# Side-chain replacements in a nanobody against a tail tube protein

The target was a tail tube protein from Pseudomonadota: MSSTAYDSYLDDVLAGNITKGDTYYVMLVGSGYTENKGTHTKRSDITSEVSGTGYTAGGQAIVPTFTKDTTNHRVVVTFPQVAWANSTITARKAVYYKRRGGAASADELVCVDDFGADVSTSAGTFTLNATTITINTPA

The starting nanobody, numbered sequentially rather than by an antibody scheme: QVQLVESGGGLVQPGGRLRLSCAASGFTSSIGLMQWYRQSPGTERELVAAINSYKDRTDYGDSVKGRFTISRDNAKTTVYLEMNSLKPEDTATYYCSAVDTSGQYWGRGTQVTVSS

The two are predicted to dock like this:
């Protein structure tokens, strides 16, 4: 599994478009979505969202934590584990985004996890493990 | 069903204080985040304050930092907003929001008017 932040995430944070207290969601997508960290900026850029029993379009709300690590000169953003109970779905990636409650074109992207393979459930619990992104401060 | 009920709004003079409350009920999973938003006519709704379930992180909009304080009582499933040093610019409808894994839920709002 690998995690990639979208380039727009840092720009949106600096612009005040994404803040720590905002509402975040995680959605699941299939292998048909290929992330472009440089050009994908909004939820409307995301394709191949999963469908199936136990999964609601747009995914789940998720509450991250933000840790300032002065020893390693970074901020660590941690998204906790979430699960889709009683699900029959197949997913390849998870996309984390800010949800504003309106059009997908308004929802800013944060990061994407690639599981490295399709992961499926059949009337079971799909568990998305916790993930982190690290914002290093350069020397 | 999920319900959020705000109270405590009203008319207050500049420099005054108000305490808003929001009682949440009907949630089947734990509420990870509780928030206050506000909206004036002709503007977009803005985040005022947020508090997580552990109460170890609070976040505030820049215009209210140092004047407003968010807190929550997890046993009563209630969030509060203490508003001090109120200004006319704080006049808005204030909305409570609660976030669990199934989504973000909203109250109907309470009006705060700061006017002489």
């Amino acid at each position: 599994m690998s995690s990639t932040a979208y380039d727009s995430y840092l720009d949106d944070v600096l612009a005040g478009n994404i803040t720590k207290g905002d509402t975040y969601y995680v959605m699941l997508v299939g292998s048909g979505y290929t992330e472009n960290k440089g050009t994908h900026t909004k939820r409307s850029d995301i394709t191949s969202e999963v469908s199936g029993t136990g999964y609601t379009a747009g995914g789940q709300a998720i509450v991250p934590t933000f840790t300032k690590d002065t020893t390693n000169h970074r901020v660590v953003v941690t998204f906790p584990q979430v699960a889709w109970a009683n699900s029959t779905i197949t997913a390849r990636k998870a996309v984390y985004y800010k949800r504003r409650g309106g059009a997908a074109s308004a929802d800013e992207l944060v990061c994407v996890d690639d599981f490295g393979a399709d992961v499926s459930t059949s009337a079971g619990t799909f568990t998305l493990n916790a993930t982190t992104i690290t914002i290093n401060t350069p020397a | 069903q999920v319900q959020l009920v705000e109270s405590g709004g009203g008319l207050v003079q500049p420099g005054g204080r108000l305490r808003l409350s929001c009682a949440a009920s009907g949630f089947t999973s734990s509420i990870g985040l509780m928030q206050w938003y506000r909206q004036s006519p002709g503007t977009e709704r803005e985040l005022v304050a947020a508090i997580n379930s552990y109460k170890d992180r609070t976040d505030y909009g820049d215009s209210v930092k140092g004047r407003f304080t968010i807190s929550r009582d997890n046993a009563k499933t209630t969030v509060y907003l203490e508003m001090n040093s109120l200004k006319p610019e704080d006049t808005a409808t204030y909305y409570c929001s609660a976030v669990d894994t199934s989504g973000q839920y909203w109250g109907r709002g309470t009006q705060v008017t700061v006017s002489s």

All structures here were modeled, so every effect on binding is a prediction and not a measurement.

## CDR1 and its CDR2 neighbors

Step 1, Leu33Phe/Ala50Lys, gave a large loss in predicted affinity. In the parent (the best design so far), Leu33 of CDR1 rested against target Val63, and Ala50 of CDR2 against target Gly21. The variant could not be placed reliably on the target. Both replacements added bulk and lysine added charge, so crowding was plausible, but neither could be blamed individually.

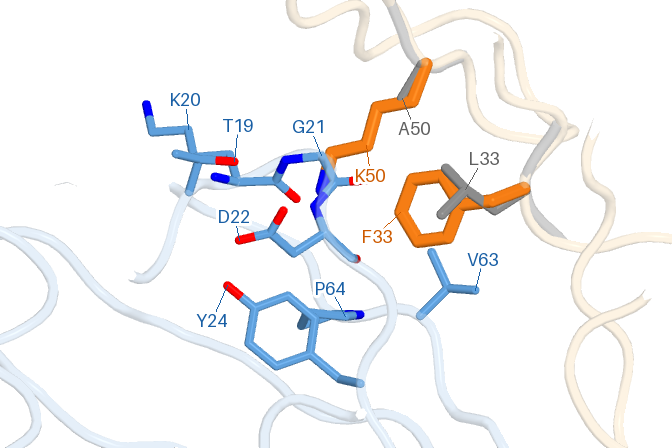
Leu33Phe/Ala50Lys laid onto the parent's pose near target Gly21, Asp22 and Val63, with old side chains gray, new ones orange and target residues blue. Throughout, dashed lines are the polar contacts of just the one model drawn; the text counts only contacts that most of the models share.

Step 2 put Gly32Leu into CDR1, and computed affinity rose far above the parent's. Glycine had only grazed target Val63. Leucine lightly touched both Ala61 and Val63, and the pose shifted so that binder Asn52 also settled against Val63. The direct contacts were modest for such a gain, so the benefit may have come from reseating the binder on this nonpolar patch. This variant became the parent.

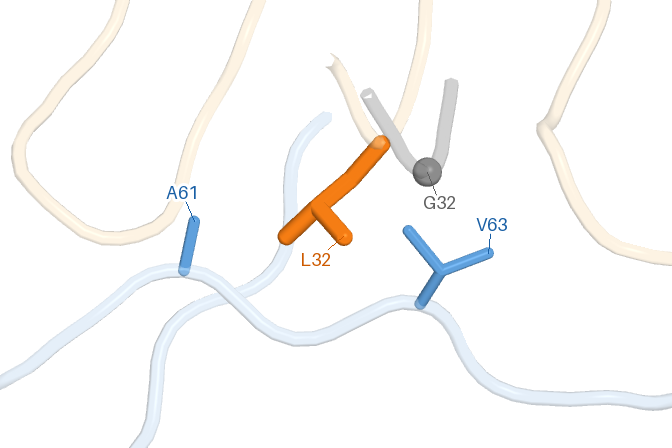
Gly32Leu beside target Ala61 and Val63.

With Arg57His in step 3, the binder was expected to track the parent closely. Arg57 in CDR2 had hydrogen-bonded to the backbone of target Phe66, whereas the shorter histidine made no lasting contact. That bond apparently contributed little, as is common when water can substitute for a partner. Arg57 stayed.

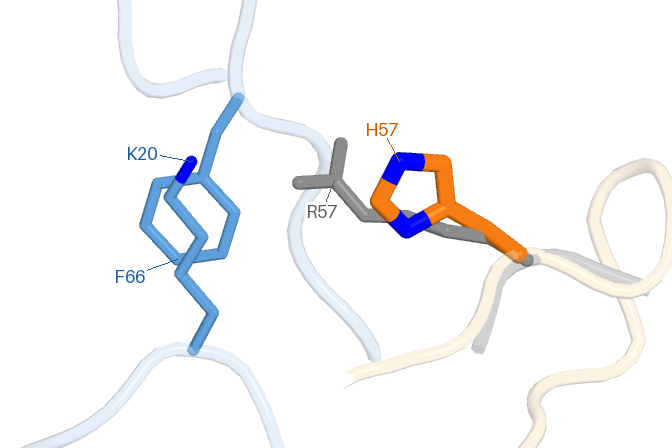
Arg57His with target Lys20 and Phe66.

Step 4, Gln35Leu, sharply weakened predicted affinity. Binder Gln35, at the end of CDR1, had formed hydrogen bonds to target Thr23 and the backbone of Gly21. Leucine could make neither and merely brushed Thr23, and the binder adopted a different pose. The amide probably fixed the binder's position on this loop, a job that a hydrocarbon of similar size could not do. Gln35 was kept.

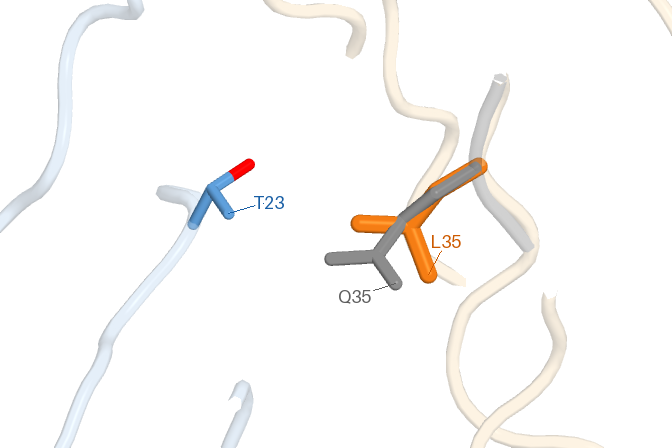
Gln35Leu near target Thr23, with the old binder laid onto the new pose.

In step 5, Leu32Trp was predicted to be strongly detrimental relative to the parent. Tryptophan pressed on target Val63 more fully than leucine had, but the pose moved, and binder Asn52 and Asp59 lost their contacts with target Val63 and Gly21, respectively. The large ring seemed to improve its own contact at the expense of the wider fit. Leu32 remained.

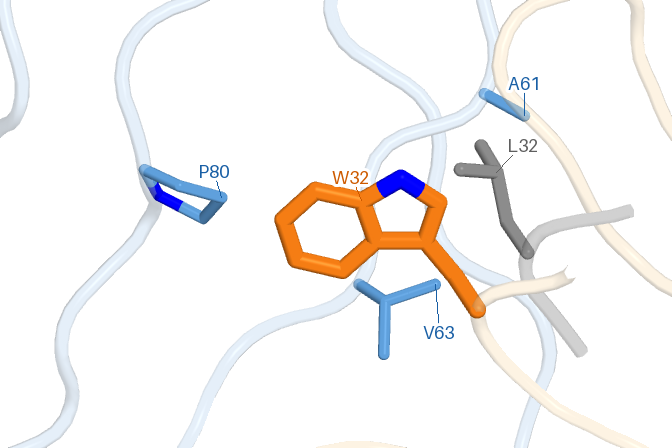
Leu32Trp among target Ala61, Val63 and Pro80.

With Leu33Tyr in step 6, the binder's modeled hold loosened greatly. Binder Leu33 had lain in light contact with target Gly21, Asp22, Thr23 and Val63, and with tyrosine no dependable pose emerged. Together with step 1, this suggested that the space between the two target segments was too tight for an aromatic ring. Light contact did not necessarily mean spare room, and the replacement was dropped.

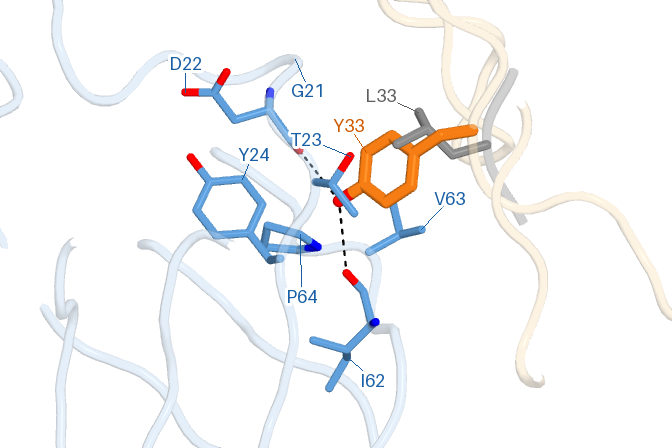
Leu33Tyr near target Gly21, Asp22, Thr23 and Val63.

## CDR2 along target Lys20, Gly21 and Thr65

Step 7, Arg57Trp, came out at parity in predicted affinity. Tryptophan traded arginine's hydrogen bond to the target Phe66 backbone for packing against Lys20, Gly21 and Phe66. Binder Asp59 gained hydrogen bonds to target Thr19 and the backbones of Lys20 and Gly21, while binder Asn52 left target Val63. The interface looked richer, but the gains may have been offset by that loss and by the cost of stripping water from polar groups. The parent was unchanged.

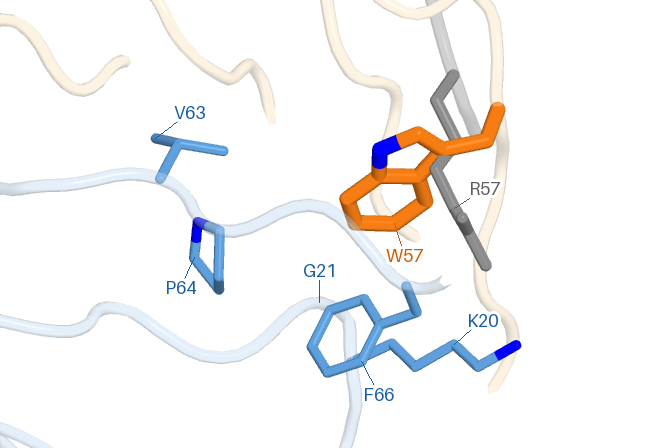
Arg57Trp with target Lys20, Gly21 and Phe66.

Step 8 introduced Tyr54Phe into CDR2, and computed affinity roughly matched the parent's. Either ring lay against target Thr65, so the tyrosine hydroxyl appeared to add little. Tyr54 was retained.

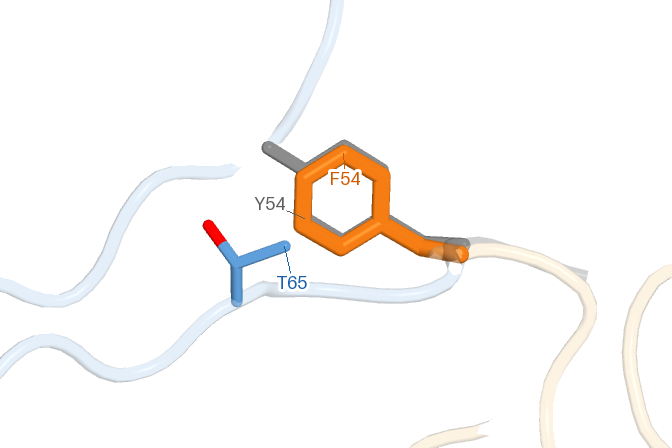
Tyr54Phe beside target Thr65.

With Asp59Tyr in step 9, the binder was expected to outbind the parent. Both residues at this CDR2 position sat against target Lys20 and Gly21, and the hydrogen bond from binder Arg57 to the target Phe66 backbone disappeared. Aspartate might seem the natural partner for lysine, but a flat ring can cover both lysine's hydrocarbon stem and the backbone that glycine leaves exposed. That was a plausible source of the gain, and Tyr59 was carried forward.

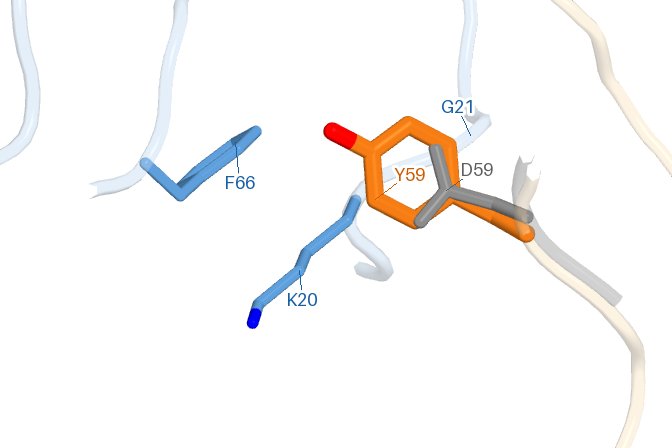
Asp59Tyr with target Lys20, Gly21 and Phe66.

## CDR1 and CDR3 around target Ala61

Step 10, Leu32Ile/Asp100Met, improved predicted affinity. In this parent, Leu32 leaned on target Val63, whereas isoleucine fitted along Ala61, Ile62 and Val63. Position 100 in CDR3 only skimmed target Ala61 as either aspartate or methionine, but neighboring binder Thr101 gained a backbone-to-backbone hydrogen bond with Ala61. Isoleucine's branching may have suited the patch better, or removing a charge may have let CDR3 settle. The two effects were not separated, and both replacements entered the parent.

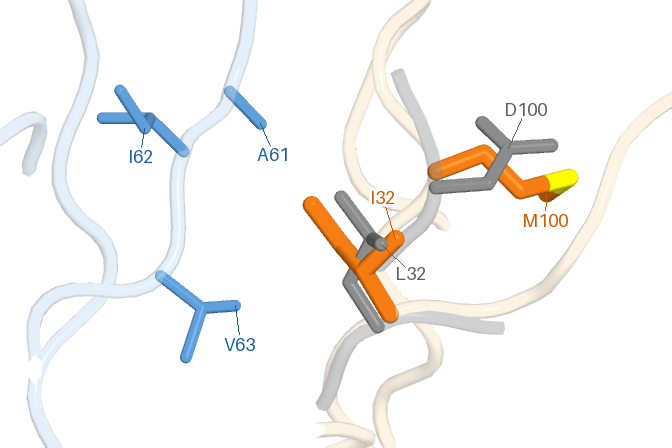
Leu32Ile/Asp100Met along target Ala61, Ile62 and Val63.

## Positions 54 and 59 in CDR2, and 101 in CDR3

In step 11, Tyr54Asp was predicted to be about neutral for binding. Aspartate kept only a glancing contact with target Thr65, where the ring had rested, and binder Tyr59 picked up a contact with target Thr19. Either the ring mattered little or the new contact compensated for it. The parent stood.

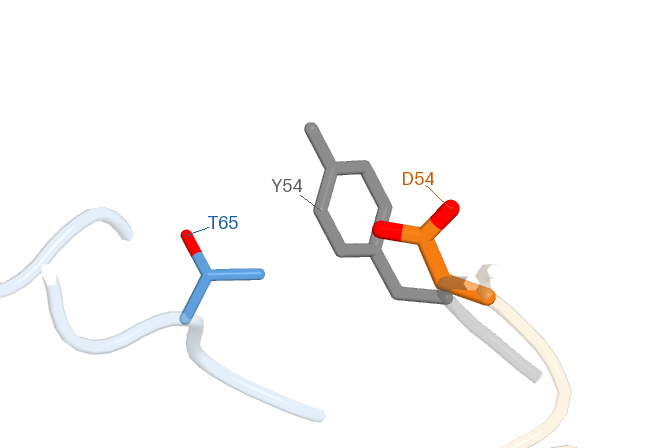
Tyr54Asp beside target Thr65.

With Tyr54Asp/Thr101Pro in step 12, the binder's modeled grip stayed about the same. Asp54 had no persistent target contact, and binder Tyr59 again reached target Thr19. Like threonine, Pro101 lay against target Gln60 and kept the backbone hydrogen bond with Ala61. Since proline has no backbone NH to donate, the binder presumably supplied the carbonyl oxygen. Neither replacement was adopted.

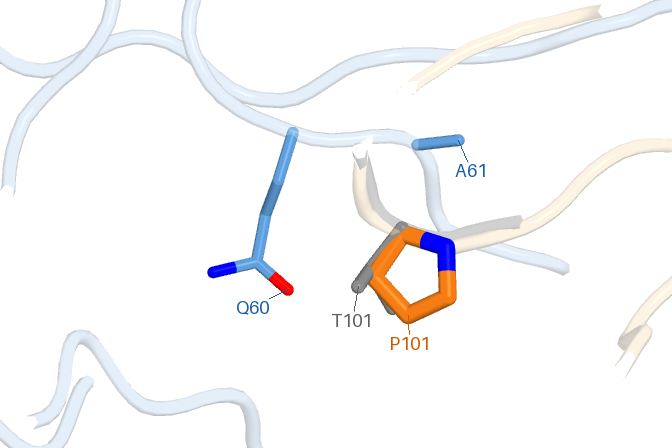
Thr101Pro with target Gln60 and Ala61.

Step 13, Tyr54Arg/Tyr59Val, produced a steep loss in predicted affinity. Arg54 gave up the contact with target Thr65, Val59 still met target Lys20 and Gly21, and binder Asn52 came away from target Val63. The earlier tolerance at position 54 pointed toward valine, which offers much less surface than a ring. Arginine was never tried alone, however, and could have contributed. The pair was discarded.

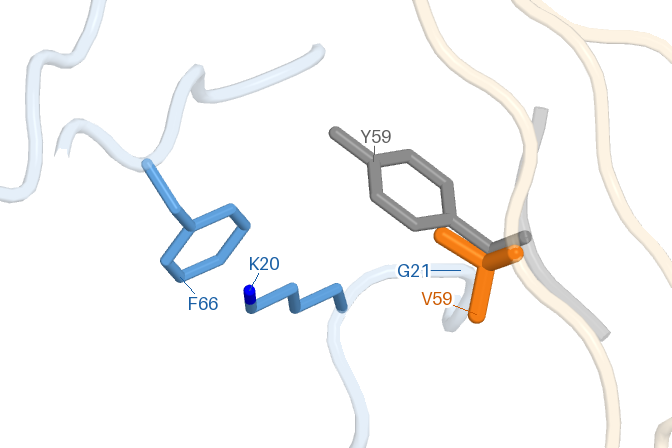
Tyr59Val with target Lys20, Gly21 and Phe66.

Step 14 placed Tyr59Phe on the binder, and computed affinity was level with the parent's. Phenylalanine covered target Lys20 and Gly21 as tyrosine had, supporting the idea that the ring mattered more than the hydroxyl. Tyr59 stayed.

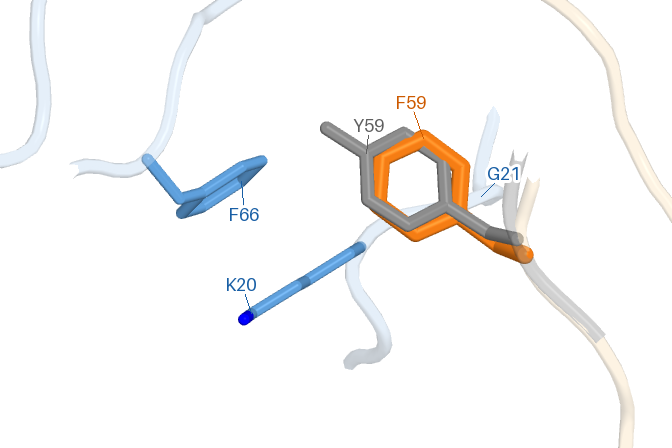
Tyr59Phe with target Lys20, Gly21 and Phe66.

With Tyr59Asp/Thr101Glu in step 15, the binder was expected to fall far short of the parent. Tyr59 had covered target Lys20 and Gly21, and Thr101 had touched Gln60 and bonded to the Ala61 backbone. The variant yielded no trustworthy pose. Undoing step 9 probably cost something, but earlier designs had docked with Asp59, so glutamate or the two added negative charges together may have done further harm. The parent was kept.

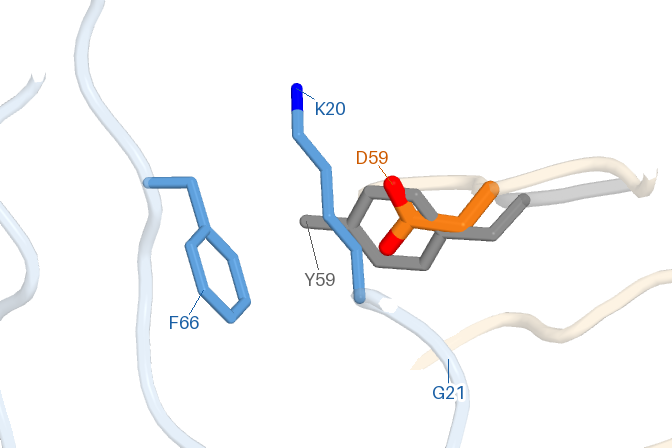
Tyr59Asp with target Lys20, Gly21 and Phe66.

## What the target wants from a binder

The best design was the one from step 10, carrying Gly32Ile/Asp59Tyr/Asp100Met. It had a confidently modeled interface and was predicted to bind far better than the start: QVQLVESGGGLVQPGGRLRLSCAASGFTSSIILMQWYRQSPGTERELVAAINSYKDRTYYGDSVKGRFTISRDNAKTTVYLEMNSLKPEDTATYYCSAVMTSGQYWGRGTQVTVSS

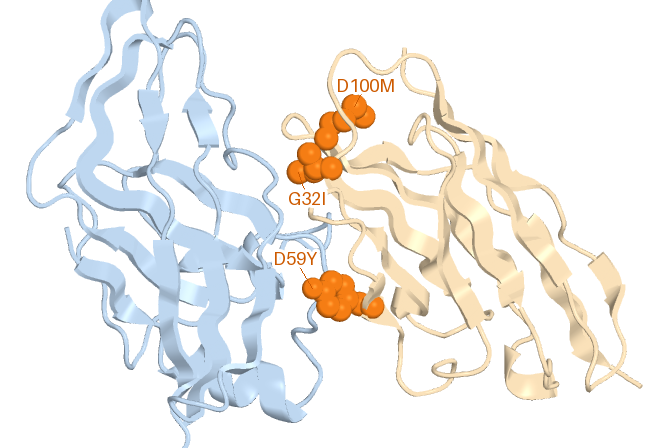
The whole final complex, with the target pale blue, the binder pale orange and side chains that differ from the start as orange spheres.

The predictions favored a binder that held two target segments at once. On the loop from Lys20 to Thr23, they favored a hydrogen-bonding glutamine at binder position 35 and an aromatic ring, tyrosine or phenylalanine, at 59. Binder Leu47, Ala50, Val99 and Gln104 completed that side, with Gln104 also hydrogen-bonding to target Thr23, although none was tested alone.

Along target Gln60 to Val63, they favored a medium-sized aliphatic residue at binder position 32, with Ile32 and Met100 supported only as a pair. Binder Asn52 sat against Val63, and the backbone of position 101 bonded to Ala61 with either threonine or proline. Binder positions 54 and 57 tolerated quite different side chains, and extra contacts from 57 brought no predicted gain.

The modeled results argued against tryptophan at 32, aromatic rings at the apparently tight position 33, and leucine in place of Gln35. They also disfavored the combinations that removed the ring at 59. Lys50, Arg54 and Glu101 appeared only in pairs that fared badly, so they remained suspect without being individually ruled out.